# Mutations at a minibinder interface with a DUF669 domain-containing protein

The binder covers a set of β-strands and neighbouring loops on its target, a DUF669 domain-containing protein. This surface mixes hydrophobic side chains with threonines, arginines and aspartates.

Target sequence: MPNFGQFGNATPDTEKERAMVVTGFSDFTDDDFKDKGGLFDPIPKGRYHFVVYDCQTSFTKKDNTLMKTILMDIHHEDGRTTRLTDYLVYKSNQKWKFACFFDAIGLGDALKENGIGGADDPLWTTAVGQEGDFEVDNETSERNGRQTTRNVIKKYYKPER

Starting binder, 63 residues: MTEDEFLDLLFKMGFTNYSFNYASLSDEDKRDAEEFAAQPPEKREEWRDEFERRVRARRARRR

A model of the two together, with the target as the first chain:
Amino acid sequence: MPNFGQFGNATPDTEKERAMVVTGFSDFTDDDFKDKGGLFDPIPKGRYHFVVYDCQTSFTKKDNTLMKTILMDIHHEDGRTTRLTDYLVYKSNQKWKFACFFDAIGLGDALKENGIGGADDPLWTTAVGQEGDFEVDNETSERNGRQTTRNVIKKYYKPER
Amino acid sequence: MTEDEFLDLLFKMGFTNYSFNYASLSDEDKRDAEEFAAQPPEKREEWRDEFERRVRARRARRR
Repeated sequence: MPNFGQFGNATPDTEKERAMVVTGFSDFTDDDFKDKGGLFDPIPKGRYHFVVYDCQTSFTKKDNTLMKTILMDIHHEDGRTTRLTDYLVYKSNQKWKFACFFDAIGLGDALKENGIGGADDPLWTTAVGQEGDFEVDNETSERNGRQTTRNVIKKYYKPER
Repeated sequence: MTEDEFLDLLFKMGFTNYSFNYASLSDEDKRDAEEFAAQPPEKREEWRDEFERRVRARRARRR
């Protein structure tokens, strides 16, 4: 049977290139229906090390409340980068999240000593480039009639070292 | 285009909290990202949905 790869590359590093001619298929599973492209696949649940890429000023859509949009990069060992977003909203019931975030990136003592003001507080500039660890999980939802799965930040870890 | 530039374009389109395999992107995908990210912000959700639709369609054709 013809090899559809390029001429002379019948031995690729994947044994999976040895396709057999079949008369049909049976025993389909959910895996068989997955998008094999991988473009929008979430990363596995677990603890990841991140670098703060940017902290951007924005406002909530519901009531136009000041918030910071935090962009954080995971640099995977294989050279890929995953950029995740979280939000720190200037509402009194969100104070705990400011504490957790800044503590995770090594700025907990600075936050405790100085507090933090609005969108232009120098602590936001200091945060860019800092590093920490967070727990990432998956969340599945429906969009445009299609099931999608996104990364979600579940918590920030306190520095241990 | 670099991966960092592409991540910036994806953010401008409103893609957040997705993992992306930059190496699997076609040249057409990259051109669409630039075009869609350049559109006015009030159409952002519409462009995000169309970009995703095109990328998935191209991958389906290649299988």

At the start, the binder's first helix lies against target Leu71, Thr81 and Arg83. Its short strand, residues 17–20, meets target Leu39, Phe40, Thr82, Thr85 and Asn151, while its third helix reaches target Asp35, Phe40 and Arg143.

All structures and outcomes here are computed, and experiments might show otherwise. Each variant is built on and compared with the reference, meaning the best design so far. Mutations always refer to the binder.

## The binder strand and its flanking contacts

N17D gives a predicted loss. In the reference, binder Asn17 rests against target Leu84 and hydrogen-bonds to the backbone of Thr85 and Asn151. The variant cannot be placed reliably on the target. Aspartate lacks the amide's hydrogen-bond donor and adds a charge, which may suit this site poorly.

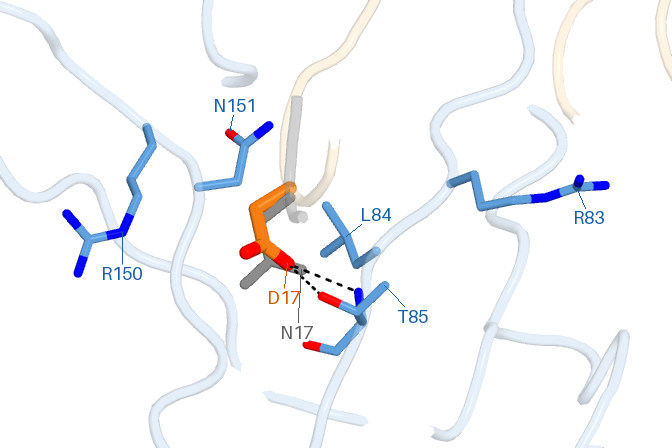
N17D beside target Leu84, Thr85 and Asn151, with the old side chain in gray, the new one in orange and target residues in blue. Here and below, any dashes link polar atoms that lie close in one sampled model; the text counts only contacts that most of the models share.

E3D+D8A is expected to hurt. Binder Glu3 hydrogen-bonds to the backbone of target Thr81, while binder Asp8 only grazes target Arg83. A shorter side chain at position 3 might not reach its partner, but the variant's placement is uncertain and neither mutation is isolated.

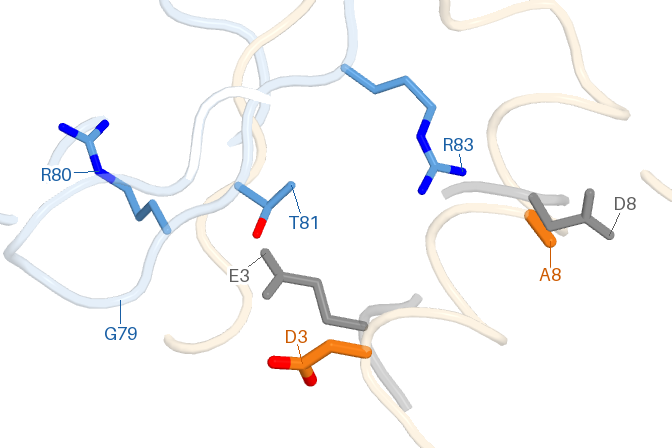
E3D+D8A near target Thr81 and Arg83.

For F20R+R56S, the predicted effect is negative. Binder Phe20 lies against target Leu39, and binder Arg56 forms a salt bridge with target Asp35, although it also sits near target Arg146. No dependable arrangement emerges for the variant. Placing a charge beside the leucine and removing the salt bridge are both plausible costs.

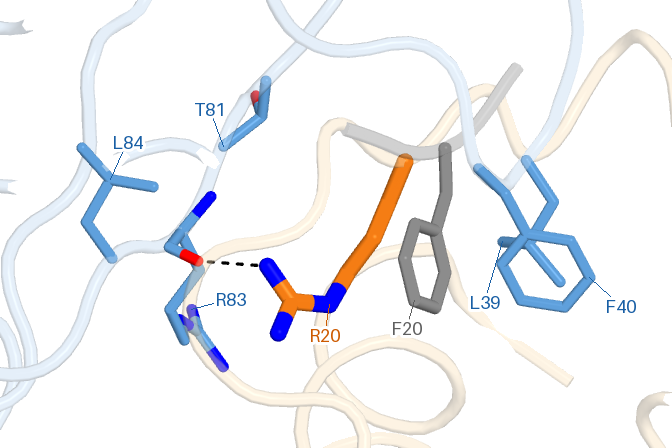
F20R with target Leu39, Phe40 and Arg83.

S19L+F20V produces a predicted loss. Binder Ser19 contacts target Thr82 and hydrogen-bonds to the backbone of Asp41, which a leucine side chain cannot do. Valine also shrinks the group facing target Leu39. The new contacts are unresolved, so either change could be responsible.

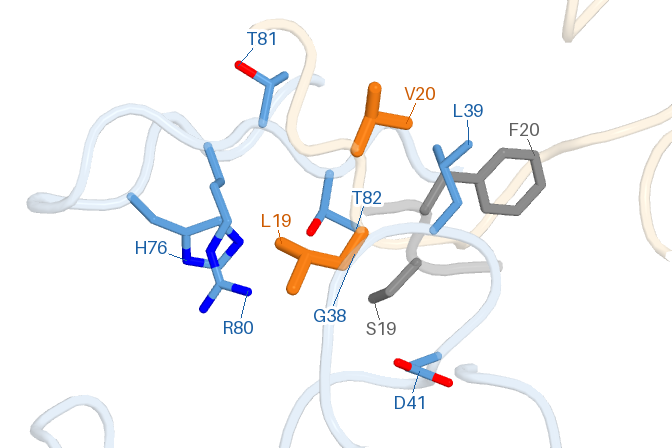
S19L+F20V among target Leu39, Asp41 and Thr82.

N17H+N21Y+D49Q is expected to weaken binding. Besides replacing the hydrogen-bonded binder Asn17, it enlarges Asn21, which brushes target Leu39. It also neutralizes binder Asp49, which pairs with target Arg143 and hydrogen-bonds to Asn144. Disrupted polar contacts may explain the result, though the modelled complex is too uncertain to tell.

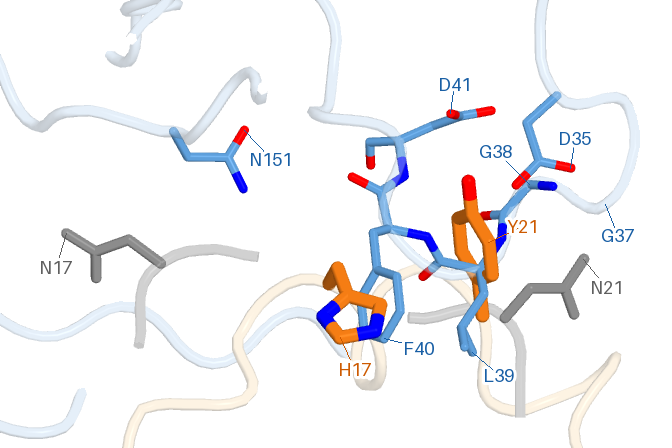
N17H+N21Y laid onto the reference pose, near target Leu39, Phe40 and Asn151.

The predicted effect of E3D+S19D is negative. Both original side chains hydrogen-bond to the target backbone, at Thr81 and Asp41 respectively, and the variant has no well-defined position. A carboxylate at binder position 19 might be repelled by target Asp41, but E3D may also contribute.

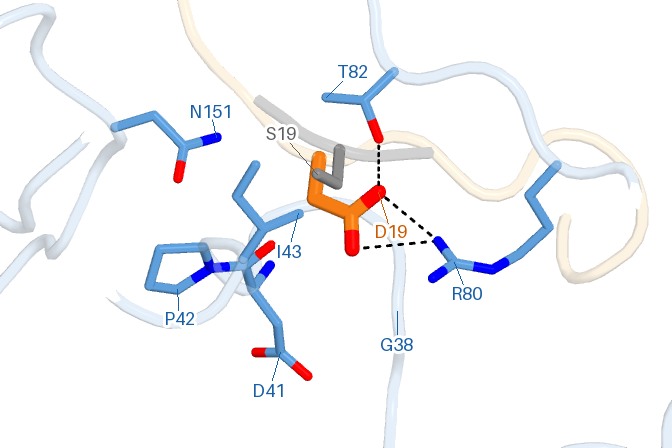
S19D beside target Asp41, Arg80 and Thr82.

T16S+N21E brings a predicted loss. These mutations flank the binder strand, removing a methyl group from the residue against target Thr85 and adding a charge near target Leu39. Either could loosen the fit, but there is no trustworthy model of the new contacts.

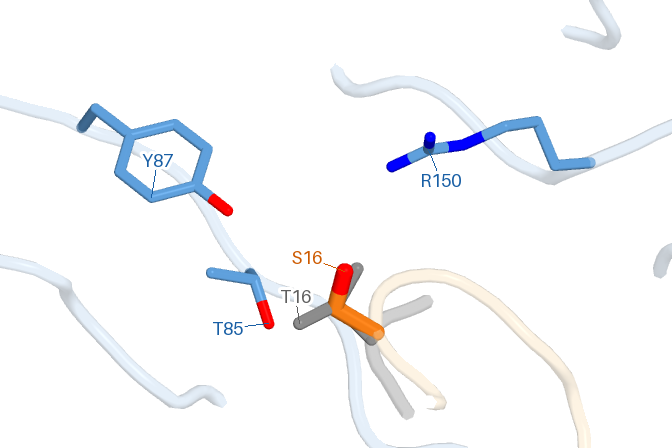
T16S with target Thr85, Tyr87 and Arg150.

F20I+E52A leaves predicted binding about unchanged. Binder Ile20 keeps the contact with target Leu39 and adds a backbone hydrogen bond to Thr81, while binder Ala52 still meets target Phe40. Elsewhere, binder Asp8 gains a hydrogen bond to target Tyr53, and binder Ser19 loses its bond to target Asp41. These changes may offset one another. The starting design remains the reference.

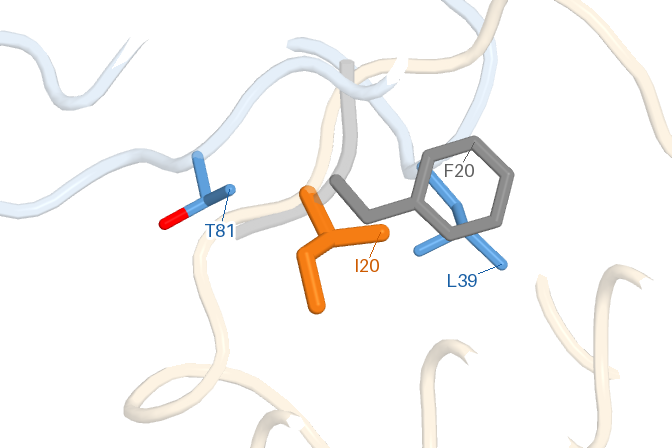
F20I near target Leu39 and Thr81, with the old binder laid onto the new pose.

## Acidic residues on the binder helices

D4A+E45D gives a predicted gain and becomes the reference. Binder Asp4 forms a salt bridge with target Arg83 but also lies close to the like charge of Asp73. Its replacement, Ala4, only skims the arginine, and binder Glu3 now rests against target Thr81. Relief of repulsion may outweigh the lost salt bridge. Binder position 45 has no persistent target contact in either form, although a contribution from it cannot be excluded.

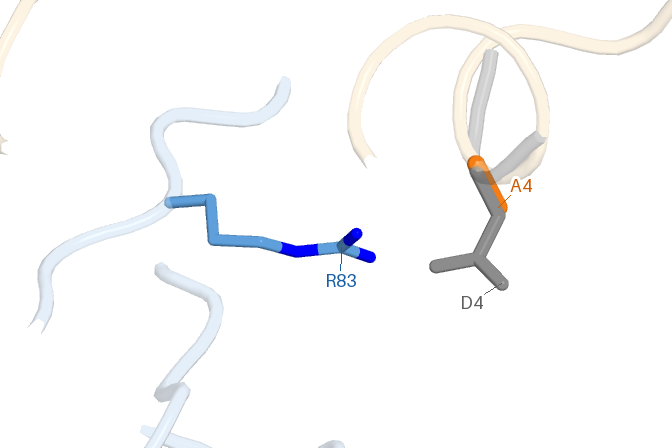
D4A beside target Arg83, with the old binder overlaid on the new pose.

## The strand and nearby packing sites

Y18F is expected to hurt. Binder Tyr18 lies against target Phe40 and Arg150, and without its hydroxyl the binder is no longer placed with confidence. The reference shows no hydrogen bond from that hydroxyl, so the contacts do not explain the loss.

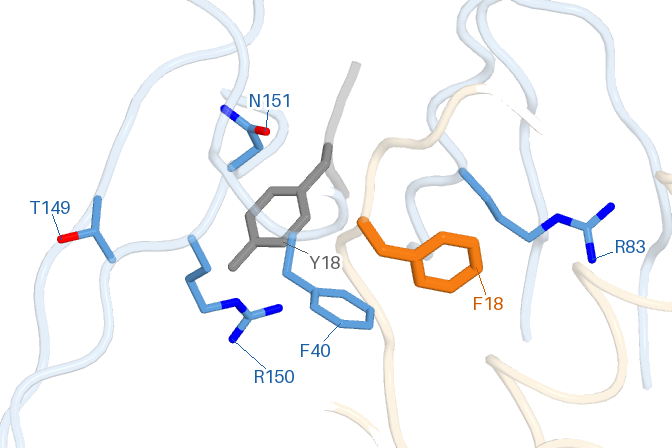
Y18F with target Phe40, Arg83 and Arg150.

For Y18F+F20V+R61A, the predicted effect is positive, and all three mutations are carried forward. The binder shifts, and its residue 18 trades target Phe40 and Arg150 for packing and backbone pairing with Arg83. Binder Val20 meets target Leu39 and pairs with the backbone of Thr81, whereas Phe20 in the reference touches target Phe40. Binder position 61, previously without a lasting contact, grazes target Ala19.

Binder Thr16 also gains backbone bonds to target Thr85 while losing one to Arg150. Binder Asn17 adds a hydrogen bond to target Asn151, and binder Glu3 releases target Thr81. The pattern suggests that the binder strand now extends the target's sheet. Since Y18F loses alone and F20V loses alongside S19L, the benefit appears to depend on the combination.

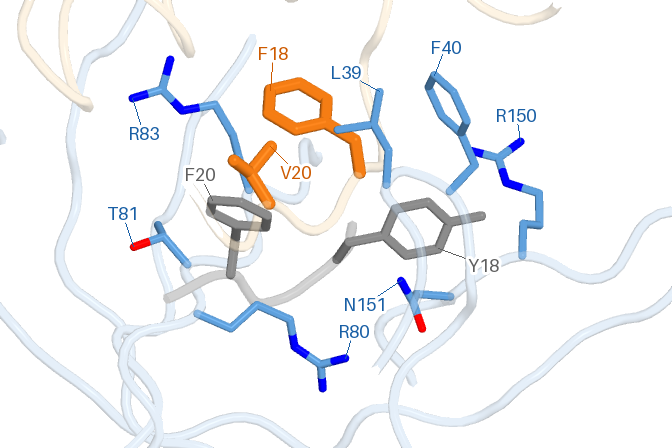
Y18F+F20V among target Leu39, Phe40, Thr81 and Arg83.

F11D+T16S+F18V causes a large predicted loss. Binder Phe11 covers target Gln56, Thr69 and Leu71, a patch that Asp11 hardly reaches. Binder Ser16 lacks the backbone bonds to target Thr85, although binder Val18 stays paired with target Arg83 and touches Phe40. The hydrogen bonds of binder Asn17 also rearrange. A charge on the leucine patch and disturbed strand pairing are likely costs, but they cannot be separated.

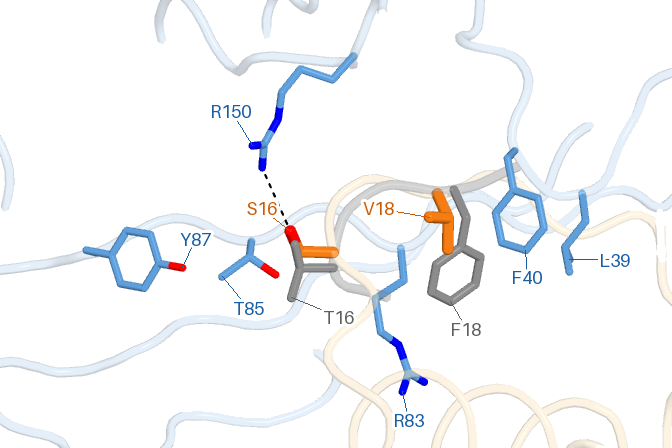
T16S+F18V near target Phe40, Arg83 and Thr85.

S19N is expected to hurt badly. In the current reference, binder Ser19 pairs with the backbone of target Leu39, sits against Arg80 and Thr82, and hydrogen-bonds to Thr82. The variant finds no reliable binding arrangement. Asparagine is also polar, so its greater size or different bonding geometry is probably at fault.

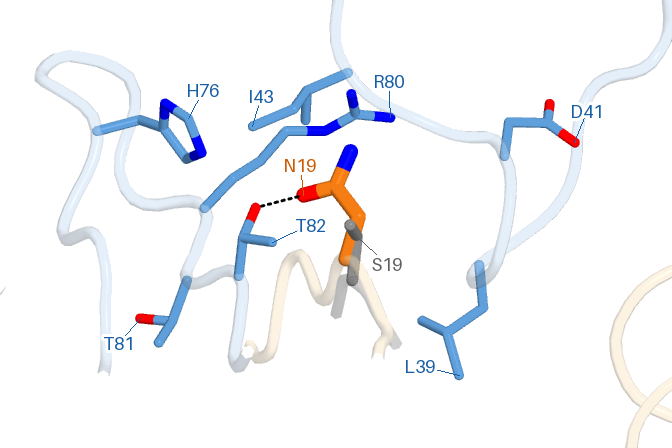
S19N beside target Leu39, Arg80 and Thr82.

A61W is about neutral in the predictions and is not retained. Where binder Ala61 only brushes target Ala19, tryptophan lies against both target Lys16 and Ala19. The binder shifts, bringing its Asn21 onto target Arg80 but drawing its Arg56 and Arg59 off target Phe40 and Gly38, respectively. The added peripheral packing yields no net benefit.

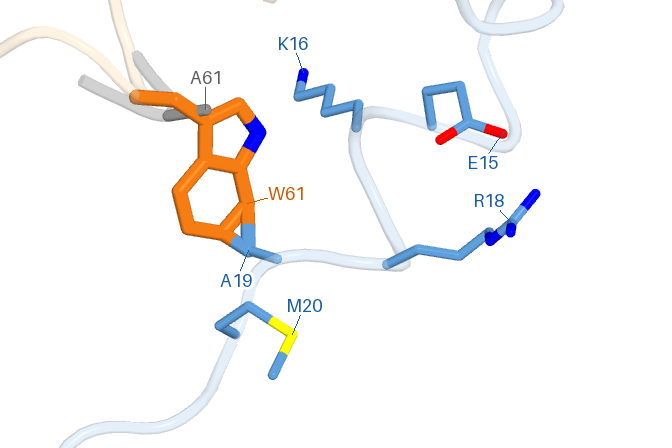
A61W with target Lys16 and Ala19.

S19T yields a predicted gain and enters the reference. Binder Thr19 keeps serine's contacts with target Leu39, Arg80 and Thr82, including the hydrogen bonds. Binder Asn21 gains contact with target Arg80, while binder Arg56 loosens from target Phe40. Threonine preserves the hydroxyl, and its β-branched shape favors strand conformations, which may steady the existing interactions.

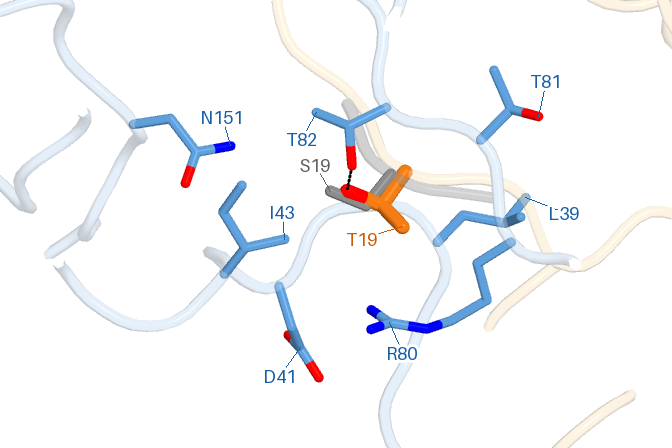
S19T among target Leu39, Arg80 and Thr82.

## The loop before the strand and the helix faces

The predicted effect of L7F+T16I is negative. Binder Phe7 contacts target Thr81 and Arg83 as leucine does, but binder Ile16 keeps only part of the hydrogen bonding to target Thr85. The binder moves, and its Asp8 loses both contact with target Tyr53 and a salt bridge to Arg83. Either the bulkier ring or the loss of threonine could drive this movement.

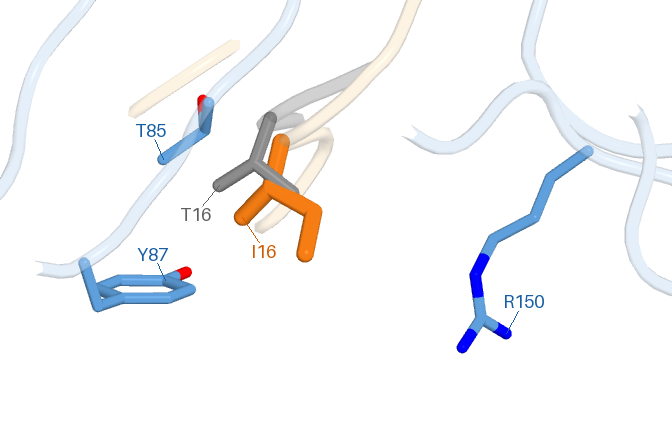
T16I near target Thr85, Tyr87 and Arg150.

T16P leads to a large predicted loss. The backbone bonds from binder Thr16 to target Thr85 give way to glancing contact with Arg83 and Thr85, and binder Asp49 loses its salt bridge to target Arg143. Proline has no backbone NH and restricts the chain's geometry, which probably prevents pairing at the entrance to the strand.

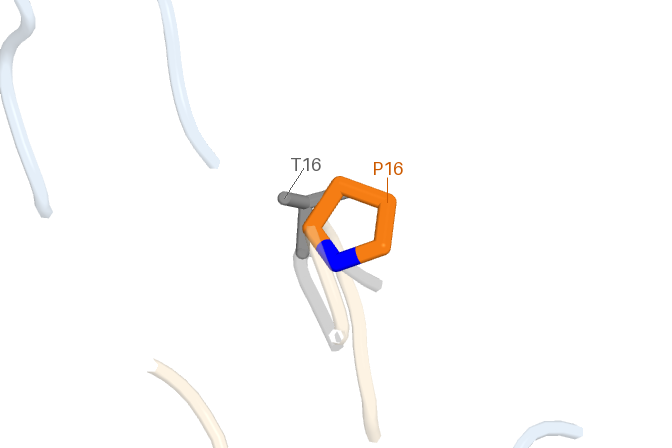
T16P, with the old binder laid onto the new pose and no target residue close enough to draw.

F11V+R56E is expected to help, and both mutations are kept. Binder Val11 retains phenylalanine's contact with target Leu71 but gives up target Gln56. Binder Arg56 only lightly touches target Phe40 and Asp41 in the reference, and the glutamate has no stable target partner. No new contact explains the gain, though a smaller hydrophobic residue evidently suffices at position 11 in this combination.

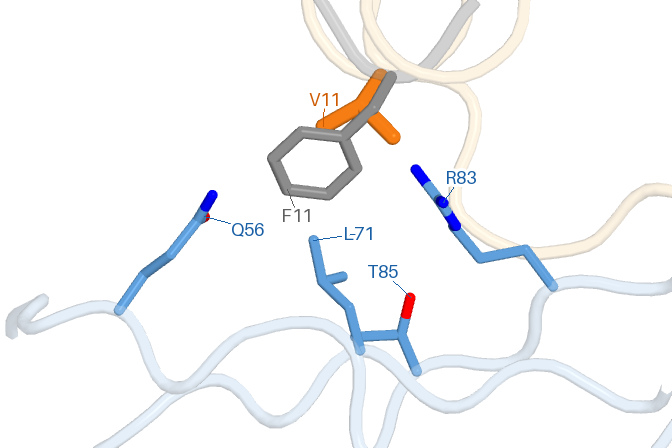
F11V with target Gln56 and Leu71.

For F15I+E52M+R59G, the predicted effect is strongly negative. Binder positions 15 and 52 contact target Phe40 both before and after mutation. Glycine, however, removes binder Arg59's salt bridge with target Asp35 and its packing against Gly38, and may destabilize the helix. This is the most visible change, but altered packing around target Phe40 could also matter.

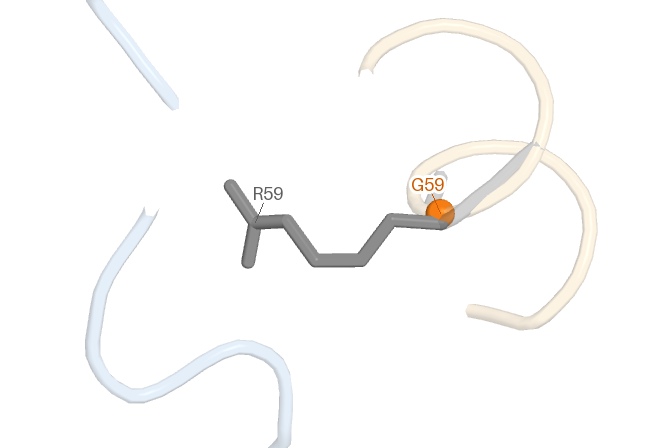
R59G, with the old binder overlaid on the new pose and no target residue near enough to show.

## What the target surface favors

The best design carries D4A+F11V+Y18F+S19T+F20V+E45D+R56E+R61A. It shows a large predicted gain over the start, and its interface is modelled with confidence.

Final binder: MTEAEFLDLLVKMGFTNFTVNYASLSDEDKRDAEEFAAQPPEKRDEWRDEFERRVEARRAARR

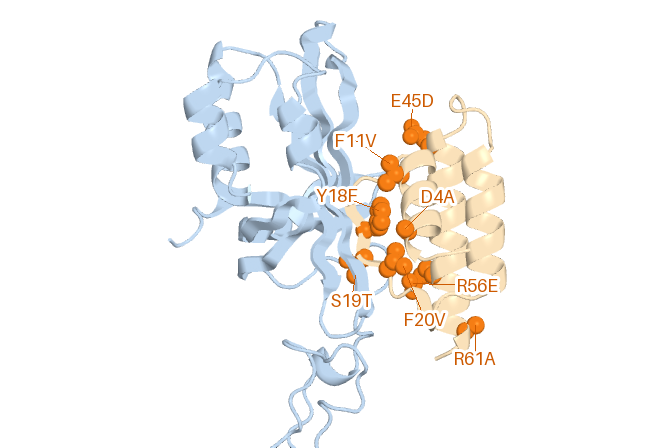
The final complex, with the target in pale blue, the binder in pale orange and side chains that differ from the start as orange spheres.

The predictions favor an interface built on backbone pairing, with binder residues 16, 18 and 20 bonded to target Thr85, Arg83 and Thr81. The preferred binder side chains are threonine at 16, asparagine at 17 facing target Asn151, and a small hydroxyl-bearing residue at 19, ideally threonine, facing target Thr82. Binder Phe18 and Val20, favored in combination with R61A, supply hydrophobic contact with target Phe40 and Leu39.

Around this strand, the favored design places hydrophobic binder residues at 7 against target Thr81 and Arg83, at 11 against Leu71, and at 15 against Phe40, which binder Glu52 also contacts. Complementary charges complete the interface, with binder Asp8 meeting target Arg83 and binder Arg59 meeting target Asp35. Support for these outer positions is less direct, because they are mutated only in combinations.

The predictions argue most clearly against proline at binder position 16, aspartate at 17 and asparagine at 19. More tentatively, they disfavor leucine or aspartate at 19, charges at the hydrophobic positions 11 and 20, an acid at 4 near target Asp73, and glycine at 59.